Scientist: The site centres on a lysine between two methionines, the residue that carries biotin in our target, the biotin carboxyl carrier protein subunit of bacterial acetyl-CoA carboxylase.

The target is: MADTKICSDISGSIWKVLVNIGDKIEAEVPLVILESMKMEIPVVSSDPGVVVEIYVAVGDAVAEGDPILLIRE

The starting nanobody is: QVQLQESGGGLVQAGGSLRLSCAASGRTDSIVVMGWFRQAPGKEREFVAAILVKYGTTNYADSVKGRFTISRDNAKNTVYLQMNSLKPEDTAVYYCAALVVGHGRGESEYWGQGTQVTVSS

Folding the sequences together gives this model.
């Protein structure tokens, strides 16, 4: 099993967290909503898996490259 | 460096539909998100919908979920906003927006000129 760190592509703040640790997730579905330049932008995984860790909470600032989730495939 | 051109606005009766288009031109290869905003008179501009360019994943403001659909034609660098079940409250100028991320140069936002949507009761 491989763990994949989902990192932000852009700077912004966490608007919503849509998953919990232990959730099975599908590829390309919203996991977190990031607010950047007032857009509400979904953060997704390229692959399915199980959420192992969540590094962010609503209201947190993130920079490009910051970890958001850890997904186990 | 990126130009956005909206079209498709107009006057429509409540319950009707409109489809907005937004064509992107210029240096479009660095666009990561495209979306729609709207601004009614005397109100702040509000988020409507966004689409990830790479994955096509969408997100919507609660006020439009189930009624509006954002989509993208990759070949034409064009996004659409299909607006169904329109209400007078949807009356606004609709703006297309694009978020661009440069290589190590941060982020830039680009806006279209807006297209008026008027929903009569």
């Amino acid at each position: 099993m491989a763990d994949t760190k989902i990192c932000s592509d852009i700077s912004g703040s966490i608007w919503k967290v849509l998953v919990n640790i232990g959730d099975k997730i599908e590829a390309e579905v919203p996991l977190v909503i990031l607010e950047s330049m007032k857009m509400e932008i979904p953060v997704v995984s390229s692959d399915p898996g199980v959420v192992v860790e969540i590094y962010v909470a609503v209201g947190d600032a993130v920079a490009e490259g910051d970890p958001i989730l850890l997904i186990r495939e | 460096q990126v130009q956005l051109q909206e079209s498709g606005g107009g006057l429509v009766q409540a319950g009707g539909s409109l489809r907005l288009s937004c064509a992107a031109s210029g240096r479009t290869d660095s666009i990561v998100v495209m979306g729609w905003f709207r601004q009614a008179p005397g109100k702040e501009r509000e988020f409507v919908a966004a689409i990830l360019v790479k994955y096509g994943t969408t997100n919507y403001a609660d006020s439009v979920k189930g009624r509006f659909t954002i989509s993208r034609d990759n070949a034409k660098n064009t996004v659409y906003l299909q607006m169904n079940s329109l209400k007078p409250e949807d009356t606004a100028v609709y703006y297309c927006a694009a978020l661009v991320v440069g290589h190590g140069r941060g982020e830039s936002e680009y806006w279209g000129q807006g297209t008026q949507v008027t929903v009569s009761s």

How do they meet?

Colleague: Every structure and effect on binding here is computed, not measured. Numbering runs sequentially along each chain, without an antibody scheme. The binder's framework Phe37 and Phe47 cover target Lys38, Met39 and Glu40. CDR2 lies over target Pro42 and Val44, while CDR3 reaches Ile10, Ser11 and Met37.

Scientist: What about changing binder Thr57 to Ile in CDR2 and Glu109 to Asp in CDR3?

Colleague: Thr57 hydrogen-bonds to the target's Glu28 backbone and rests on Pro30, Pro42 and Val44; Glu109 touches target Met37. The design scores far below the start. No reliable complex emerges, so contacts cannot explain why.

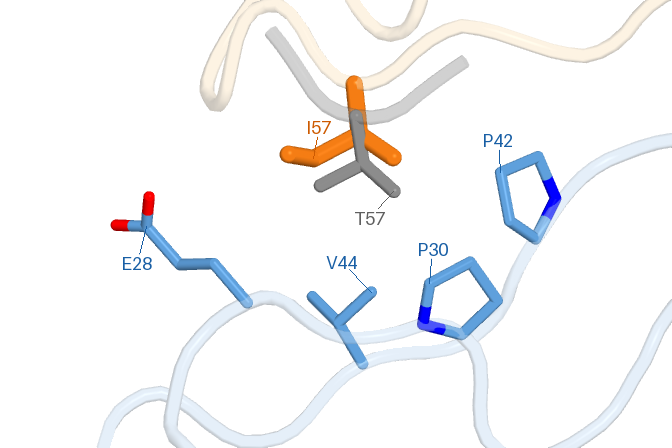
Thr57 to Ile, with the old side chain gray, the new one orange, and target Glu28, Pro30, Pro42 and Val44 blue. Each close-up shows one of several predicted models, with close polar atoms joined by dashes; the text follows the consensus of the predictions, so the two can differ.

Scientist: And Thr57 to Ile with Val101 to Ser?

Colleague: Val101, in CDR3, grazes target Asp9, Ile10 and Glu64. Predicted affinity decreases. Ser101 hydrogen-bonds to Glu64, but Ile57 has no hydroxyl for the target's Glu28 backbone, a loss that may outweigh the gain.

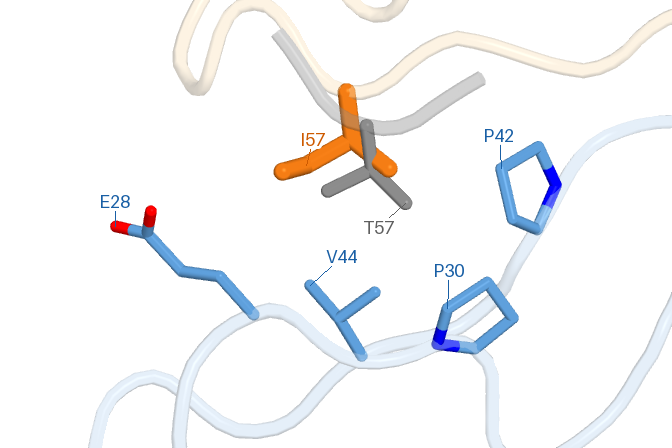
Thr57 to Ile beside target Glu28, Pro30, Pro42 and Val44.

Scientist: What about Ala50 to Ser with Val101 to Lys?

Colleague: Ala50, in CDR2, only brushes target Glu40, and Val101 is similarly loose. This design comes out ahead in the prediction and becomes the incumbent, the base for further substitutions. Ser50 touches target Met39 and hydrogen-bonds to the Glu40 backbone, while Lys101 forms a salt bridge with target Glu64. Either new polar link could be responsible.

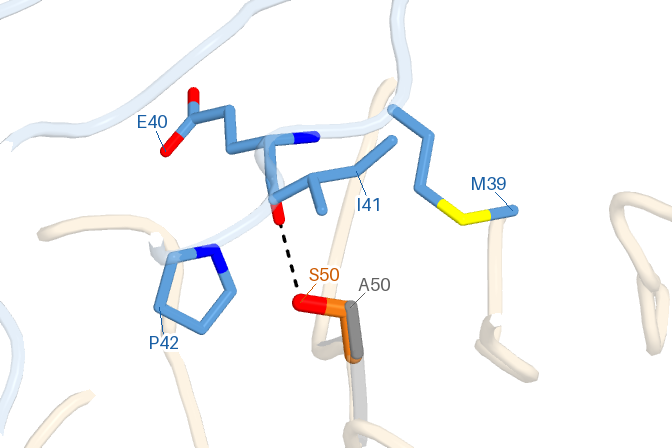
Ala50 to Ser beside target Met39, Glu40, Ile41 and Pro42.

Scientist: Within CDR3, Leu99 to Ala and Arg105 to Phe?

Colleague: Leu99 sits against target Ile10 and Met37; Arg105 has no lasting contact. Predicted affinity decreases sharply. Ala99 hardly reaches those residues, Phe105 finds no steady partner, and binder Lys101 loses its salt bridge. Shrinking the leucine probably leaves a hydrophobic gap.

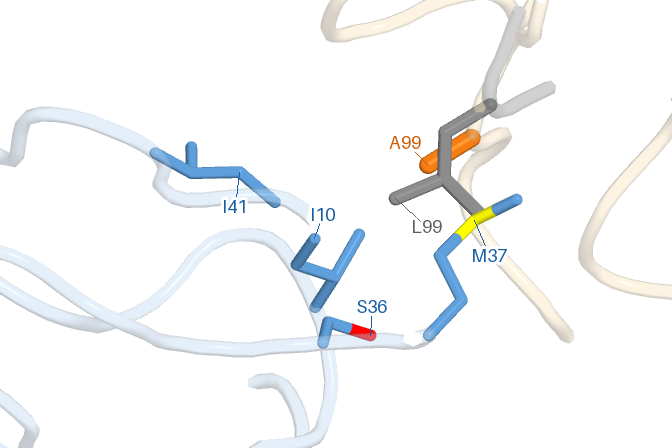
Leu99 to Ala among target Ile10, Ser36, Met37 and Ile41.

Scientist: In CDR2, Leu52 to Phe and Thr57 to Val?

Colleague: Both original residues lie against target Pro42 and Val44. This is a much poorer predicted binder, with no dependable placement. Phenylalanine may crowd the patch, and valine keeps threonine's shape without its hydroxyl.

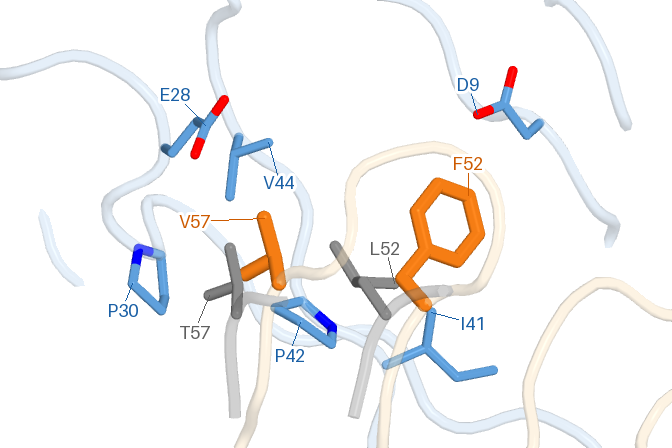
Thr57 to Val and Leu52 to Phe near target Glu28, Pro30, Pro42 and Val44.

Scientist: What does Leu52 to Ile do alone?

Colleague: It reshapes the side chain covering target Pro42 and Val44, and the design scores far below the incumbent. Its placement is uncertain. Since both residues are hydrophobic and equal in size, branching nearer the backbone probably spoils the fit.

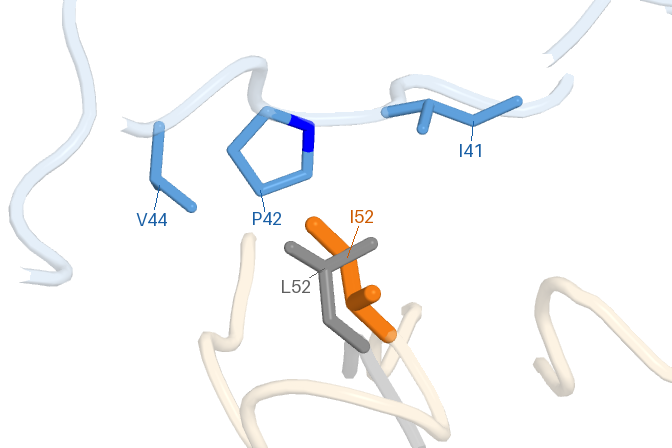
Leu52 to Ile beside target Ile41, Pro42 and Val44.

Scientist: How about Tyr55 to Asp with Leu99 to Phe?

Colleague: Tyr55, in CDR2, covers target Glu28, Val44 and Ser46; Leu99 meets target Ile10 and Met37. The pair is predicted to destabilize the complex greatly, leaving no trustworthy arrangement. Aspartate might repel Glu28, and phenylalanine might be too bulky.

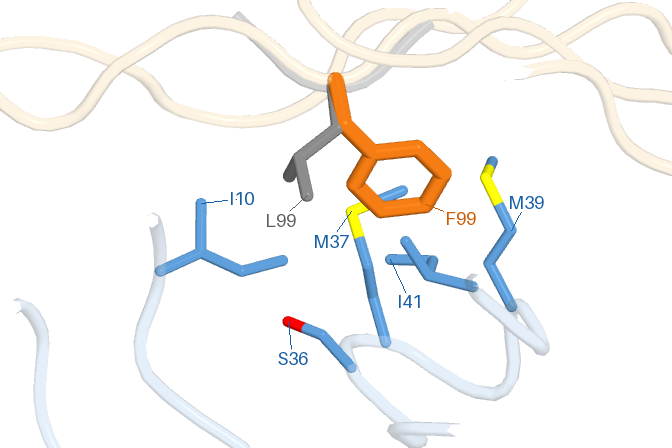
Leu99 to Phe, overlaid on the incumbent's pose, with target Ile10, Met37, Met39 and Ile41.

Scientist: And Leu52 to Ile together with Leu99 to Ala?

Colleague: These leucines cover separate target patches, Pro42 with Val44 and Ile10 with Met37. The design falls far behind in the prediction, without a reliable complex. Ile52 does that alone, so this says little about Ala99.

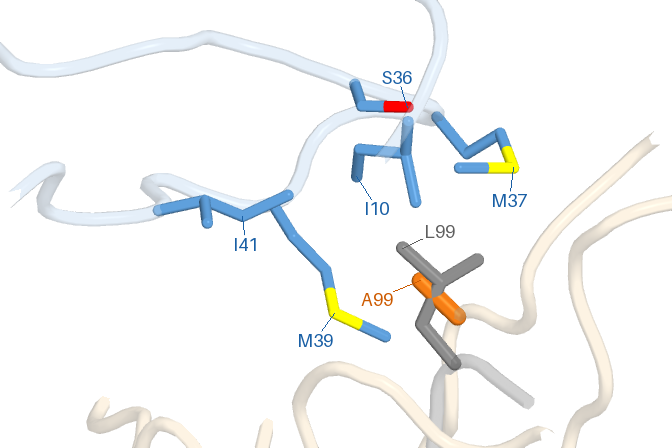
Leu99 to Ala near target Ile10, Met37, Met39 and Ile41.

Scientist: What happens with Ala98 to Asp in CDR3?

Colleague: Ala98 makes no consistent target contact. Predicted affinity decreases steeply, and the binder's position is unresolved. Contacts offer no explanation, though a charge here might disturb the loop's base.

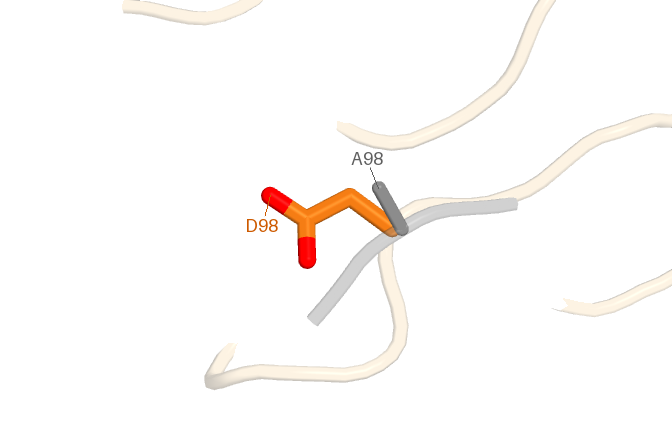
Ala98 to Asp, overlaid on the incumbent's pose, with no target residue close enough to draw.

Scientist: Suppose we change Tyr55 to Val and Glu107 to Trp?

Colleague: Tyr55 spans target Glu28, Val44 and Ser46. Glu107, in CDR3, touches target Ile10 and hydrogen-bonds to Ser11. The design scores far below the incumbent. Val55 retains only Glu28, while Trp107 leans on target Ile10 and Met37 without bonding to Ser11. Its added bulk apparently cannot repay those losses.

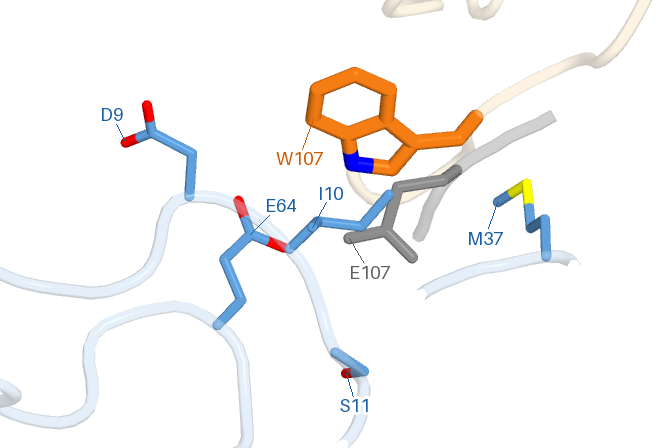
Glu107 to Trp near target Ile10, Ser11, Met37 and Glu64.

Scientist: What about Gly35 to Glu in CDR1 with Thr57 to His?

Colleague: Gly35 skims target Met39, and Thr57 holds the target's Glu28 backbone. The result is a much poorer predicted binder with no convincing placement. Either larger side chain may lack room.

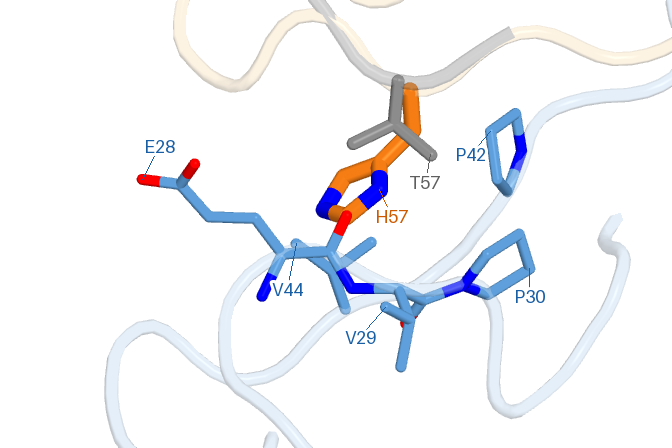
Thr57 to His, overlaid on the incumbent's pose, with target Glu28, Pro30, Pro42 and Val44.

Scientist: And Ser50 to Lys with Ala97 to Ser?

Colleague: Ser50 bonds to the target's Glu40 backbone and touches Met39, which Ala97 in CDR3 just reaches. These substitutions are predicted to destabilize the complex severely. New contacts are uncertain, but lysine may be too long for serine's niche.

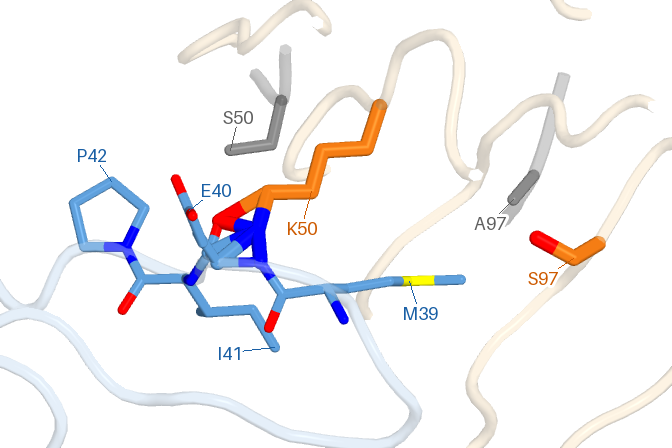
Ser50 to Lys and Ala97 to Ser near target Met39, Glu40, Ile41 and Pro42.

Scientist: What does Glu107 to Asn do alone?

Colleague: Glu107 bonds to target Ser11, at both backbone and side chain, and lies near the negatively charged target Glu64. Predicted affinity increases, making this the incumbent. Asn107 keeps those bonds and adds one to target Ser36. A neutral amide both donates and accepts hydrogen bonds and avoids the repulsion, which probably outweighs the accompanying loss of binder Lys101's salt bridge.

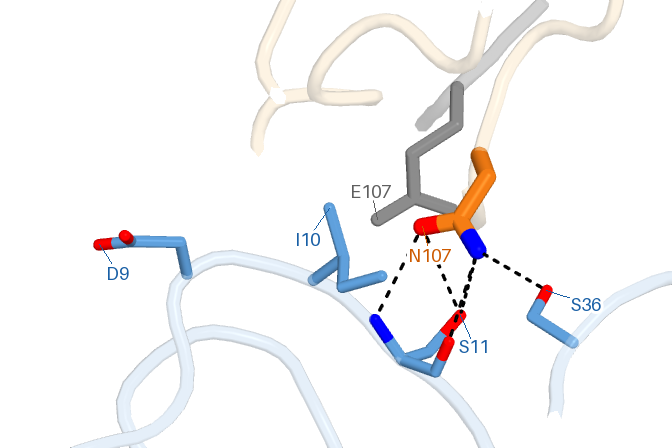
Glu107 to Asn among target Asp9, Ile10, Ser11 and Ser36.

Scientist: How about Met34 to Ile with Glu109 to Leu?

Colleague: Met34, in CDR1, grazes target Met39; Glu109 rests on target Met37. The design scores above the incumbent and replaces it. Both new residues keep those contacts, and binder Lys101 regains its bridge to target Glu64, although binder Leu99 leaves Met37. Leucine plausibly suits the nonpolar methionine better than glutamate does, but Ile34 may contribute too.

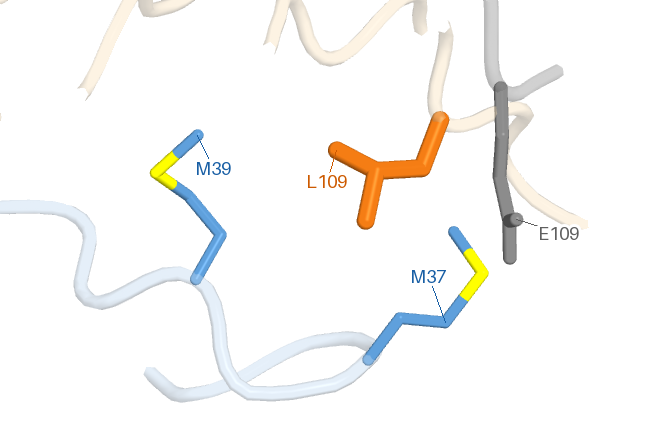
Glu109 to Leu beside target Met37 and Met39.

Scientist: And Val32 to Trp with Leu99 to Gln?

Colleague: Val32, in CDR1, touches target Ile10, and Leu99 now rests on target Ile41. The design comes out far behind in the prediction. Trp32 reaches both isoleucines, and Gln99 bonds to the target's Ser36 backbone and touches Met37 and Met39. However, binder Lys101 loses its salt bridge and Asn107 its bond to the target's Ser11 backbone, suggesting that CDR3 is displaced.

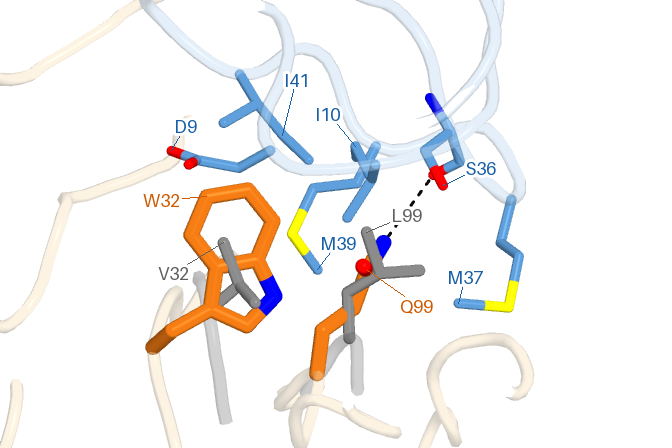
Leu99 to Gln and Val32 to Trp among target Ile10, Ser36, Met37, Met39 and Ile41.

Scientist: What about Leu109 to Asp alone?

Colleague: Leu109 lies against target Met37. Predicted affinity decreases. Asp109 still touches Met37, but binder Lys101 loses its hold on target Ile10 and Glu64. A short, charged side chain seems a poorer partner for methionine.

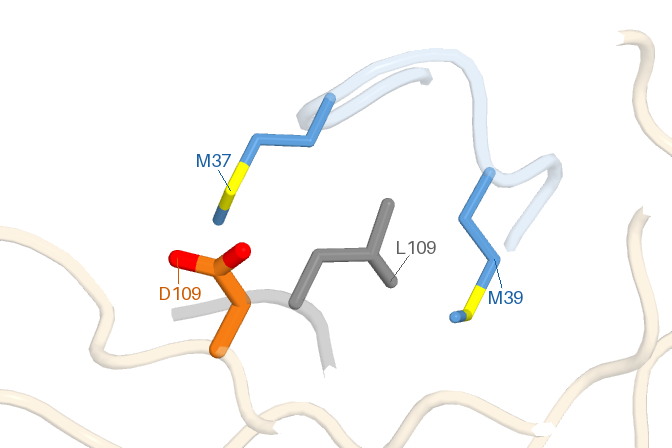
Leu109 to Asp beside target Met37 and Met39.

Scientist: And Thr57 to Met with His103 to Asn?

Colleague: Thr57 bonds to the target's Glu28 backbone amid Val29, Pro30, Pro42 and Val44; His103, in CDR3, brushes target Glu64. This is a far poorer predicted binder. Asn103 remains peripheral, while Met57 keeps most of the packing but loses the hydrogen bond. Binder Ser50 also loses its backbone bond, so methionine may shift CDR2.

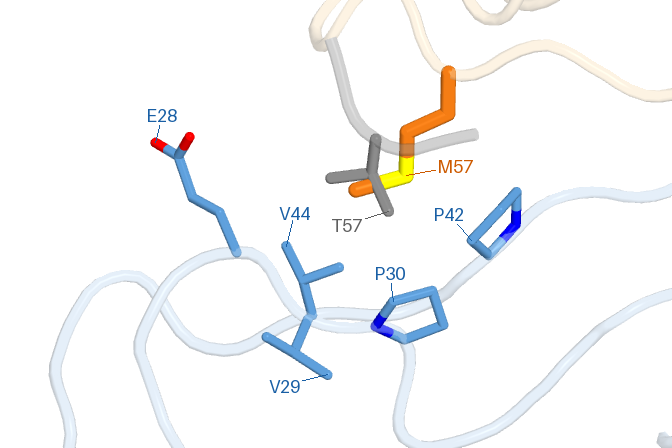
Thr57 to Met among target Glu28, Val29, Pro30, Pro42 and Val44.

Scientist: Which design is best overall?

Colleague: The one carrying Met34 to Ile, Ala50 to Ser, Val101 to Lys, Glu107 to Asn and Glu109 to Leu. It scores far above the start, with a confidently predicted interface.

Its sequence is: QVQLQESGGGLVQAGGSLRLSCAASGRTDSIVVIGWFRQAPGKEREFVASILVKYGTTNYADSVKGRFTISRDNAKNTVYLQMNSLKPEDTAVYYCAALVKGHGRGNSLYWGQGTQVTVSS

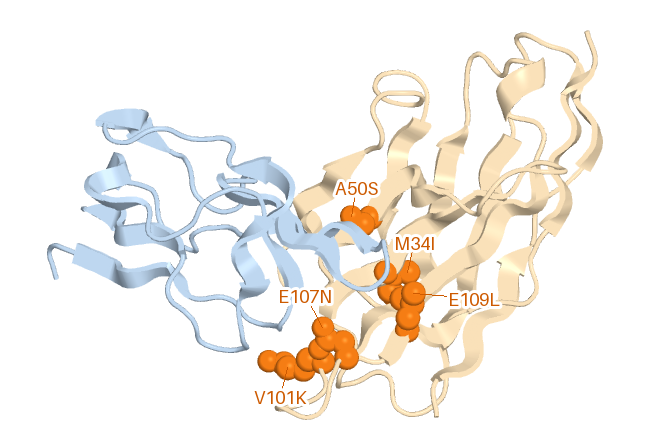
The final complex, with the target pale blue, the binder pale orange and the substituted side chains as orange spheres.

Scientist: So what does this target want from a binder?

Colleague: The predictions favor nonpolar cover for its hydrophobic surface: binder Val33, Phe37 and Phe47 on target Met39, Leu99 on target Ile41, Leu109 on target Met37, and Leu52 and Tyr55 around target Val44. They favor compact polar side chains where the target's backbone is accessible: binder Ser50, Thr57 and Asn107 against target Glu40, Glu28 and Ser11, respectively. A positive charge at binder position 101 complements target Asp9 and Glu64.

The clearest evidence, from single substitutions, supports leucine over isoleucine at 52, alanine over aspartate at 98, asparagine over glutamate at 107, and leucine over aspartate at 109. Paired substitutions are less decisive, but there the predictions favor keeping the hydroxyl at 57, the ring at 55 and the leucine at 99, and avoiding long, charged side chains at 35 and 50.